Designing a minibinder against a Haloarcula transcription regulator

An arginine, long and positively charged, stood among the leucines of the site we are about to look at. It belonged to our target, a transcription regulator from Haloarcula, and facing it was a three-helix minibinder of 70 residues.

The target sequence: MTDLDGVEDDPDWAAFANLSPVAQTCLLVVEAHDGDGWRGLIAQKAQEGLDTSDRWVREQLSELEAKGLVEASGPNKRRETYSVTEDGHEVLAGMRDSLDRALGEDS

The starting binder: SFESIVDLVRRARRYLDRVERGDADPSAGEARDLLRQLRSQARFFELAMPDSPTLRRLERLIRRVARVLA

Predicted starting complex, target first:
Amino acid sequence: MTDLDGVEDDPDWAAFANLSPVAQTCLLVVEAHDGDGWRGLIAQKAQEGLDTSDRWVREQLSELEAKGLVEASGPNKRRETYSVTEDGHEVLAGMRDSLDRALGEDS
Amino acid sequence: SFESIVDLVRRARRYLDRVERGDADPSAGEARDLLRQLRSQARFFELAMPDSPTLRRLERLIRRVARVLA
Repeated sequence: MTDLDGVEDDPDWAAFANLSPVAQTCLLVVEAHDGDGWRGLIAQKAQEGLDTSDRWVREQLSELEAKGLVEASGPNKRRETYSVTEDGHEVLAGMRDSLDRALGEDS
Repeated sequence: SFESIVDLVRRARRYLDRVERGDADPSAGEARDLLRQLRSQARFFELAMPDSPTLRRLERLIRRVARVLA
């Protein structure tokens, strides 16, 4: 039978789907600003599309860092910028593949 | 509450299929809810993966739902 093809076997899509809504958004915003986005910018952009608090966004960004999906870099805490890690890019690719399947492009 | 982008897409396609078949007079409320959520989430995918074929297909789906309201 053809049920469950690819979706349950894609741990990267599952990793994306198990993130909170705010964390999913943060990962997308970090990817959009790869290496140029400081925490305040990421929080601002996420809040433009979500009804959430600055504190909650910062907590979710820390969770992404703890999961190894993003990393911070910079000369000091106030100048840190965020980029998506190799693991984070794999999670995003899995999400894109799942979205493509839902859209029906390959059926 | 939050509905994932994948679930939203599936619900939108089922909605449009019902409209096309004429099974019931389409609810404007459901179309507005689908549009609100799809547009809200699509902006982040547009930021992260501009010009992708996936995004273009998502945008076409959104336009199809919007036409039900027009």

That arginine was the target's R96, and the binder's M49 lay against it. The binder's first and third helices gathered around target L99 and L103, while its second helix reached across to target T25, L28 and G49. Nobody measured binding here, so every structure and outcome was a computed prediction. A script made each mutant from the best design up to that point, which I will call the parent.

1. The predicted interaction of the F2Q mutant kept about the strength of the parent's. In the binder's opening loop, F2 had rested on target P21. Glutamine held that contact and added a hydrogen bond to the backbone of target D51, while binder M49 reached target L92. The additions brought no clear benefit, and the parent stayed.

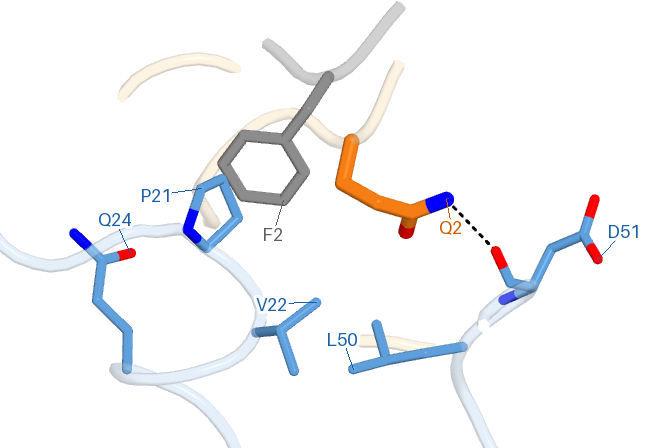
F2Q near target P21 and D51, with the old side chain in gray, the new one in orange and target residues in blue. Throughout, dashed lines are the polar contacts of just the one model drawn; the text counts only contacts that most of the models share.

2. Against the target, A48Q made for a worse predicted binder. A48, on the binder's second helix, had sat against target L28 and E31. Glutamine kept both, reached target A32 and hydrogen-bonded to the L28 backbone, but binder M49 came off target R96. The longer side chain may have won its contacts at its neighbour's expense, and it was dropped.

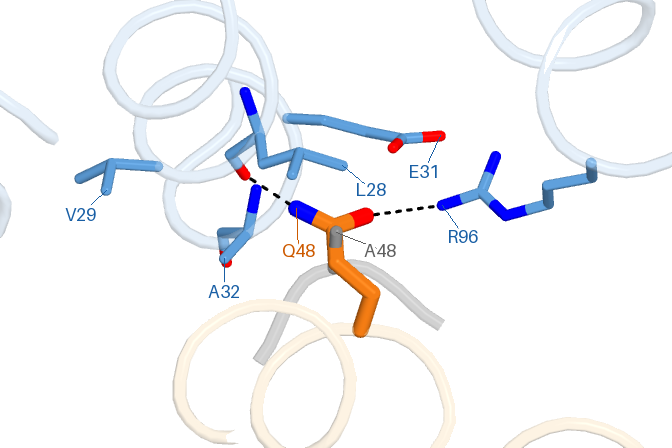
A48Q beside target L28, E31, A32 and R96.

3. The binder next received F2P, and the outcome for predicted binding was essentially no change. Proline lay against target V22 and L50 instead of P21. Elsewhere, binder M49 picked up target L92, and binder F44 let go of target A46. These exchanges seemed to cancel, so the starting design remained the parent.

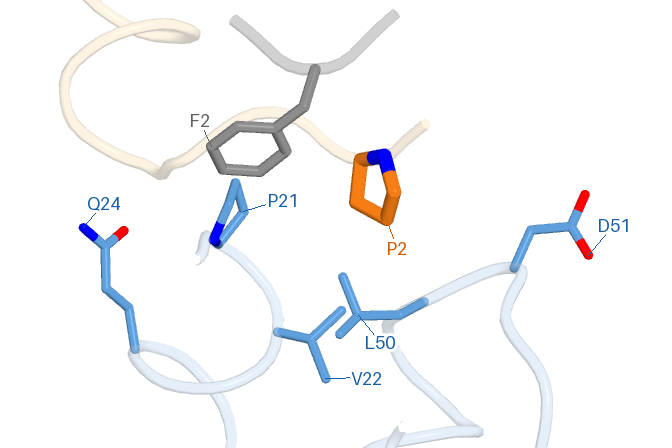
F2P with target P21, V22 and L50.

4. The modelled interaction of F2L/V9Y/R10Q/F45I lost a great deal of strength against the parent, and the binder shifted on the target. On its first helix, V9 had fitted against target A102 and L103, whereas tyrosine met W13 and L99. On its second, F45 had covered target L28 and M95, whereas isoleucine found no lasting partner. Binder L2 and Q10 only grazed the target, and binder R13 lost its hydrogen bond to target L103. No single mutation could be blamed, and none was kept.

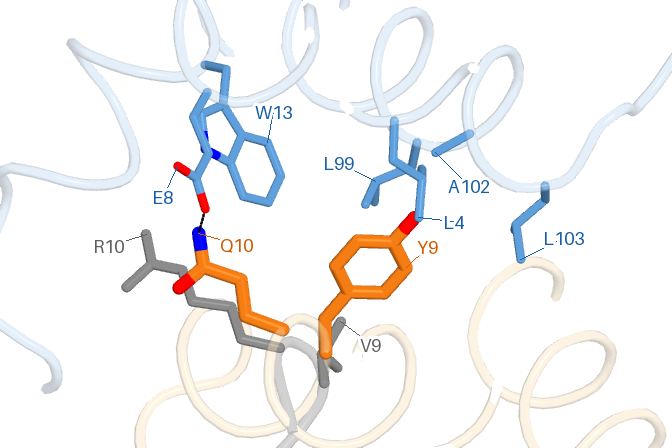
V9Y and R10Q near target W13, L99, A102 and L103, with the old binder laid onto the new pose.

5. I5V/R36E/L47G/M49F made for a far better predicted binder and became the parent. In the loop after the second helix, phenylalanine at 49 kept methionine's contact with target R96 and added L92, plausibly because a flat ring can lie along an arginine while touching a leucine. Binder F45 also traded target L28 for R96. Binder V5 still met target L99, G47 brushed target A32 as leucine had, and binder position 36 had no stable contact before or after. This mutant alone could not apportion the credit.

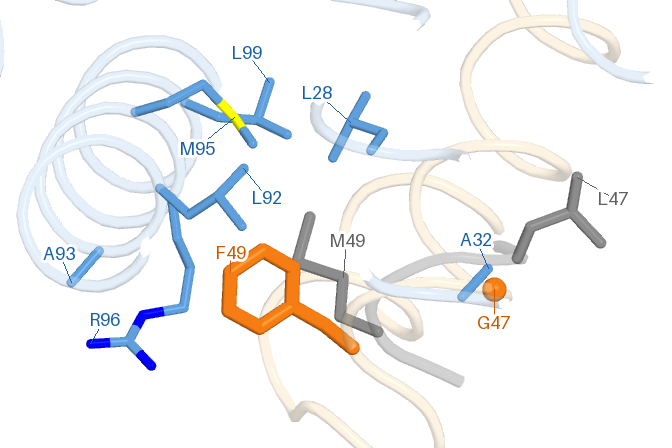
M49F and L47G with target L28, A32, L92 and R96.

6. F49L was introduced into this new parent, and the outcome for predicted binding was a steep decline. Leucine still touched target R96 but fell short of L92. Binder F45 slipped from target R96 back to L28, binder V9 left target L99, and binder S40 lost its hydrogen bond to the backbone of target G49. Being hydrophobic was apparently not enough here, and phenylalanine stayed.

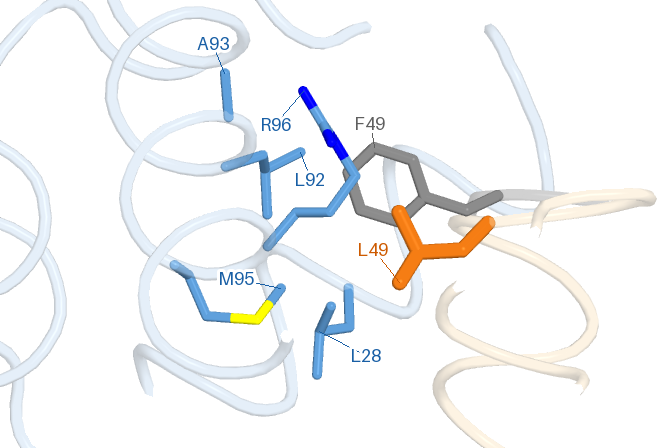
F49L beside target L28, L92 and R96.

7. The computed interaction of the R10D mutant was about as strong as the parent's. Arginine and aspartate alike only skimmed target A102 from the binder's first helix, although binder S40 now settled against target G49. Reversing the charge probably mattered little because the position lay at the rim of the interface. The mutation was not carried forward.

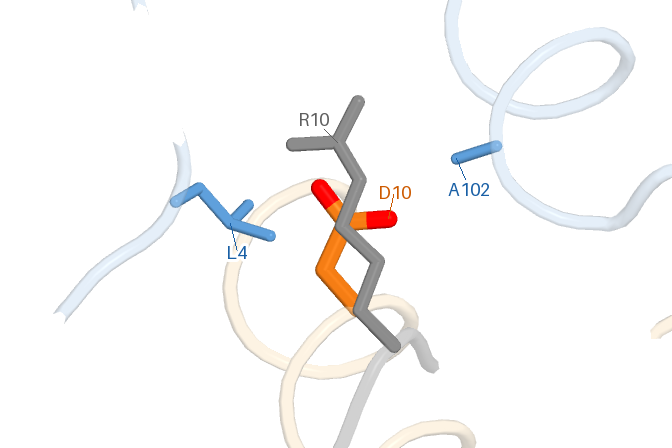
R10D with target L4 and A102.

8. S27T made for an essentially unchanged binder in the prediction. Neither serine nor threonine in this binder loop held on to the target. Binder R13 did lose its hydrogen bond to the backbone of target L103, but at no evident cost, and the parent was retained.

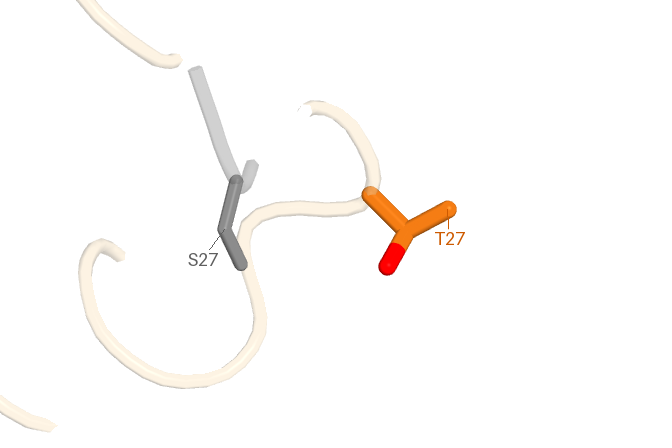
S27T, with no target residue near enough to be drawn.

9. The binder was given F45Y, and predicted binding declined. The parent's phenylalanine, on the second helix, had lain against target M95, R96 and L99. Tyrosine kept M95 and L99 but exchanged R96 for L28. A hydroxyl is costly to bury without a hydrogen-bonding partner, which may explain why this largely nonpolar patch preferred the plain ring. F45 remained.

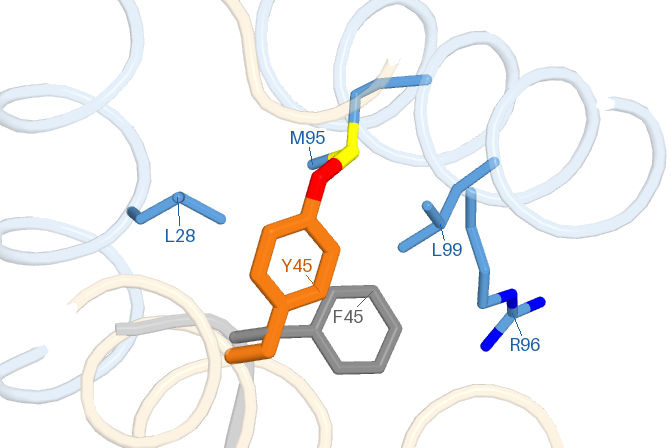
F45Y among target L28, M95, R96 and L99.

10. The modelled interaction of the V9I mutant lost strength against the parent. Valine on the first helix had nestled among target L99, A102 and L103. Isoleucine, although a carbon larger, kept only A102 and L103. I would infer a snug space in which extra bulk spoiled the fit, and valine was kept.

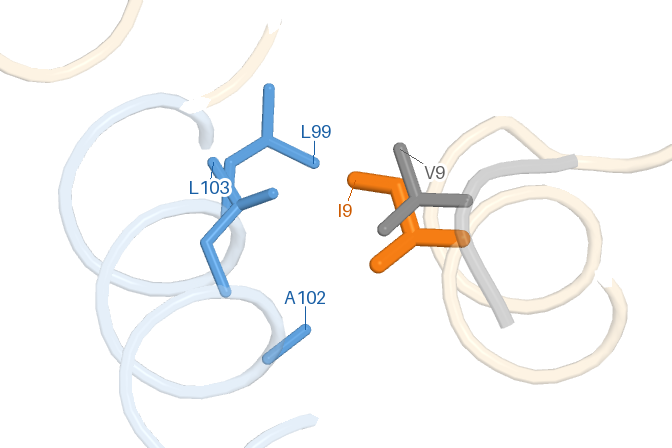
V9I against target L99, A102 and L103.

11. Against the target, F49I made for a far worse predicted binder and was discarded. Like leucine, isoleucine held target R96 and lost L92. Once again binder F45 moved from target R96 to L28 and binder V9 left target L99, and this time binder R57 lost its hydrogen bond to the backbone of target D100. Neither branched side chain seemed able to supply the ring's reach and flat face.

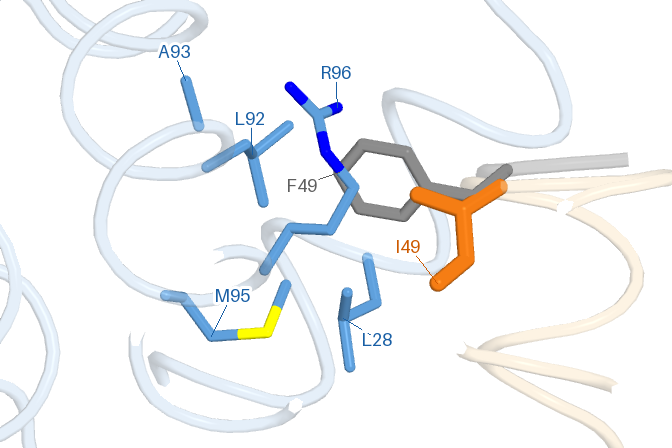
F49I beside target L28, L92 and R96.

12. F44K/G47L/F49L/L58V went in together, and predicted binding fell sharply as the binder changed position. F44, on the second helix, had spread over target T25, L28, V29, A46 and G49; lysine kept only T25 and hydrogen-bonded to Q24. Binder L47 met target E48 and G49, binder L49 scarcely reached target R96, and binder V58 stayed on target L103. Since F49L had been very damaging alone, the loss could not simply be assigned to the lysine. The parent stood.

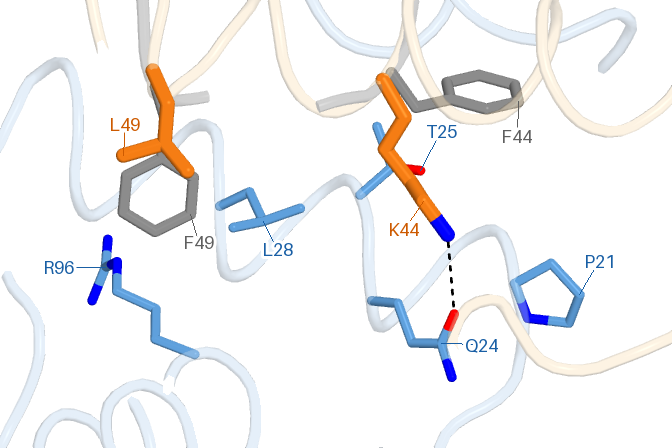
F44K and F49L near target Q24, T25 and R96, with the old binder laid onto the new pose.

13. The predicted interaction of F2Q, now made on the parent from mutant 5, gained strength, and this mutant became the parent. Phenylalanine had touched target P21 and L50, and glutamine added V22. Binder S4, S40 and F44 settled onto target P21, G49 and L50 respectively, while binder V6 left target W13 and binder F45 left target M95. This edge of the interface may have seated more closely. The same mutation had been neutral in the starting design, so its value evidently depended on the rest of the binder.

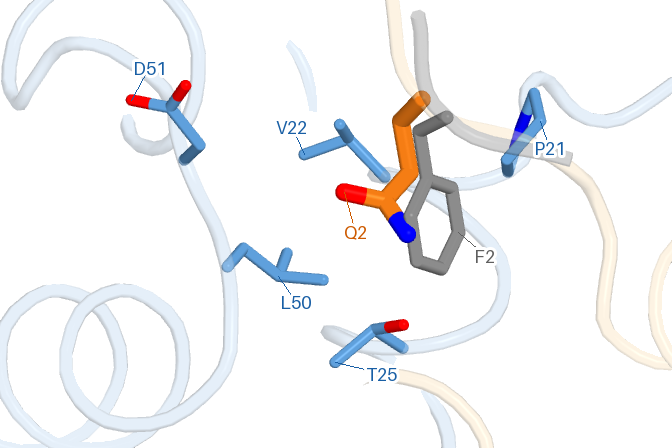
F2Q with target P21, V22 and L50.

14. R13L made for a worse predicted binder. From the first helix, arginine had leaned on target L103 and hydrogen-bonded to the backbone of A102 and L103. A leucine side chain cannot make such bonds, and it lay on target D106 instead, while binder L58 lost target L103. Arginine probably suited the free carbonyls near the end of this target helix, and it stayed.

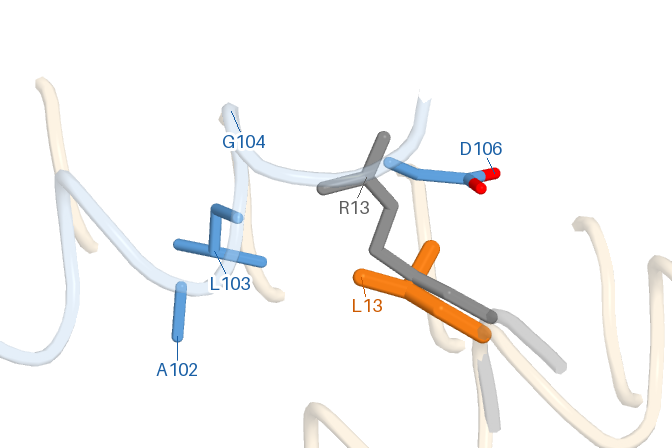
R13L near target A102, L103 and D106.

15. The binder received F44M, and the outcome for predicted binding was a large decline. The ring had bridged two target stretches, with T25, L28 and V29 on one side and A46, G49 and L50 on the other. Methionine retained only T25, and binder Q2, S4 and S40 each gave up some packing. A slim, flexible chain apparently could not fill so broad a space, and the mutation was rejected.

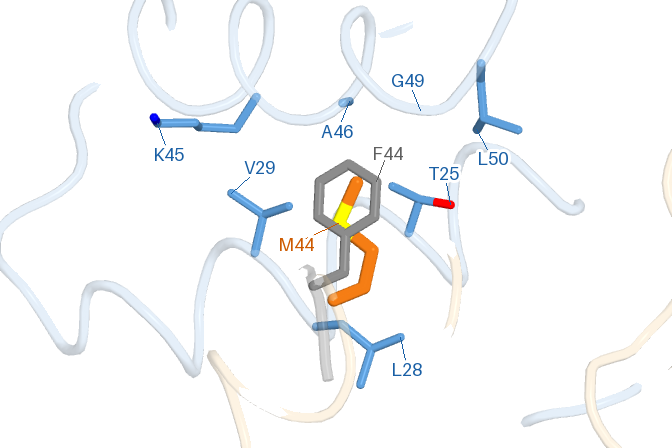
F44M among target T25, L28, V29, A46, G49 and L50.

16. The computed interaction of the G47L mutant was far weaker than the parent's. Glycine on the second helix had hardly met target A32, whereas leucine pressed against it. Binder V6 and F45 regained target W13 and M95, but binder Q2 lost target V22 and L50, and binder S4 lost target P21. The added bulk may have propped the binder away from that edge. This reversal suggested that L47G had contributed to the gain in mutant 5, and glycine stayed.

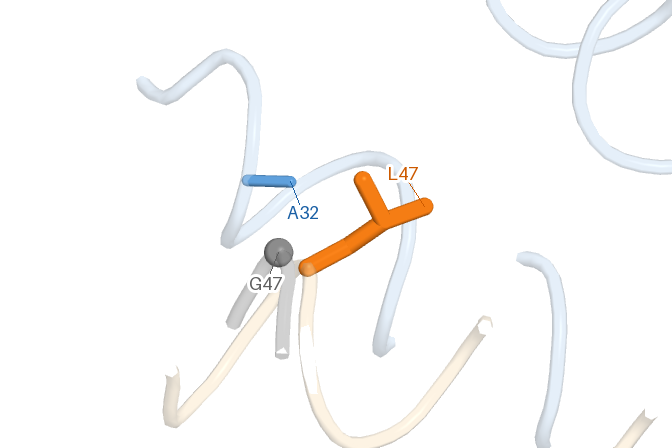
G47L beside target A32.

17. F49L was made again, now in the parent carrying Q2, and predicted binding dropped steeply. Phenylalanine had spanned target L28, L92 and R96, while leucine reached only R96. Farther away, binder Q2 lost target V22 and L50, and binder V5 lost target L99. The preference for the ring thus held in both backgrounds, and the parent was kept.

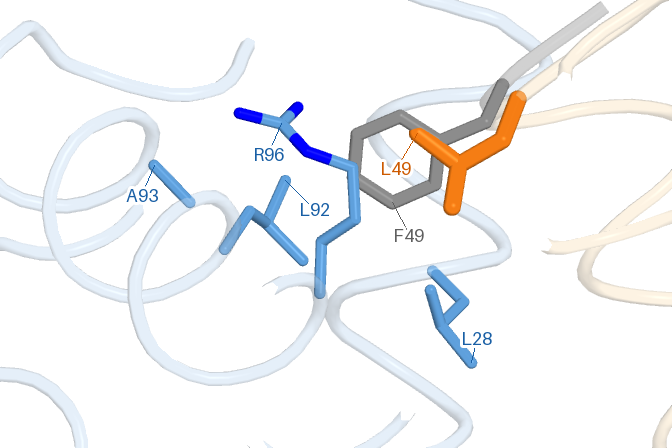
F49L with target L28, L92, A93 and R96.

The best design overall was mutant 13, which carried F2Q/I5V/R36E/L47G/M49F relative to the start. It was predicted to bind far better than the starting design, and its interface was modelled with confidence.

The final binder: SQESVVDLVRRARRYLDRVERGDADPSAGEARDLLEQLRSQARFFEGAFPDSPTLRRLERLIRRVARVLA

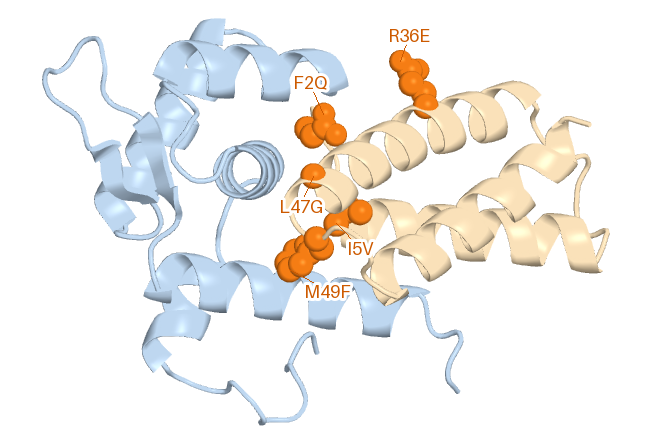
The whole final complex, with the target in pale blue, the binder in pale orange and side chains that differ from the start as orange spheres.

So what did this target want from a binder? The predictions favored phenylalanines at the heart of the interface: binder F44 bridging the target stretches around L28 and G49, binder F45 on target R96 and L99, and binder F49 across target L28, L92 and R96. Between them they favored small residues, binder G47 and A48, probably to let the second helix sit close. Around target L99 and L103, the binder's V5, V9, L58 and L61 supplied nonpolar packing. Binder R13 bonded to the target backbone nearby, and binder T54 and R57, which were never varied, bonded to target D100. Glutamine at binder position 2 helped, but only in the later background.

The things to avoid in the binder, by these predictions, were methionine at 44, leucine or isoleucine at 49, a hydroxyl on the ring at 45, extra bulk at 9, 47 or 48, and leucine in place of R13. The substitutions tried singly at 10 and 27 made little difference. A new local contact did not guarantee a gain, and the predictions seemed to favor side chains that let the whole interface settle together.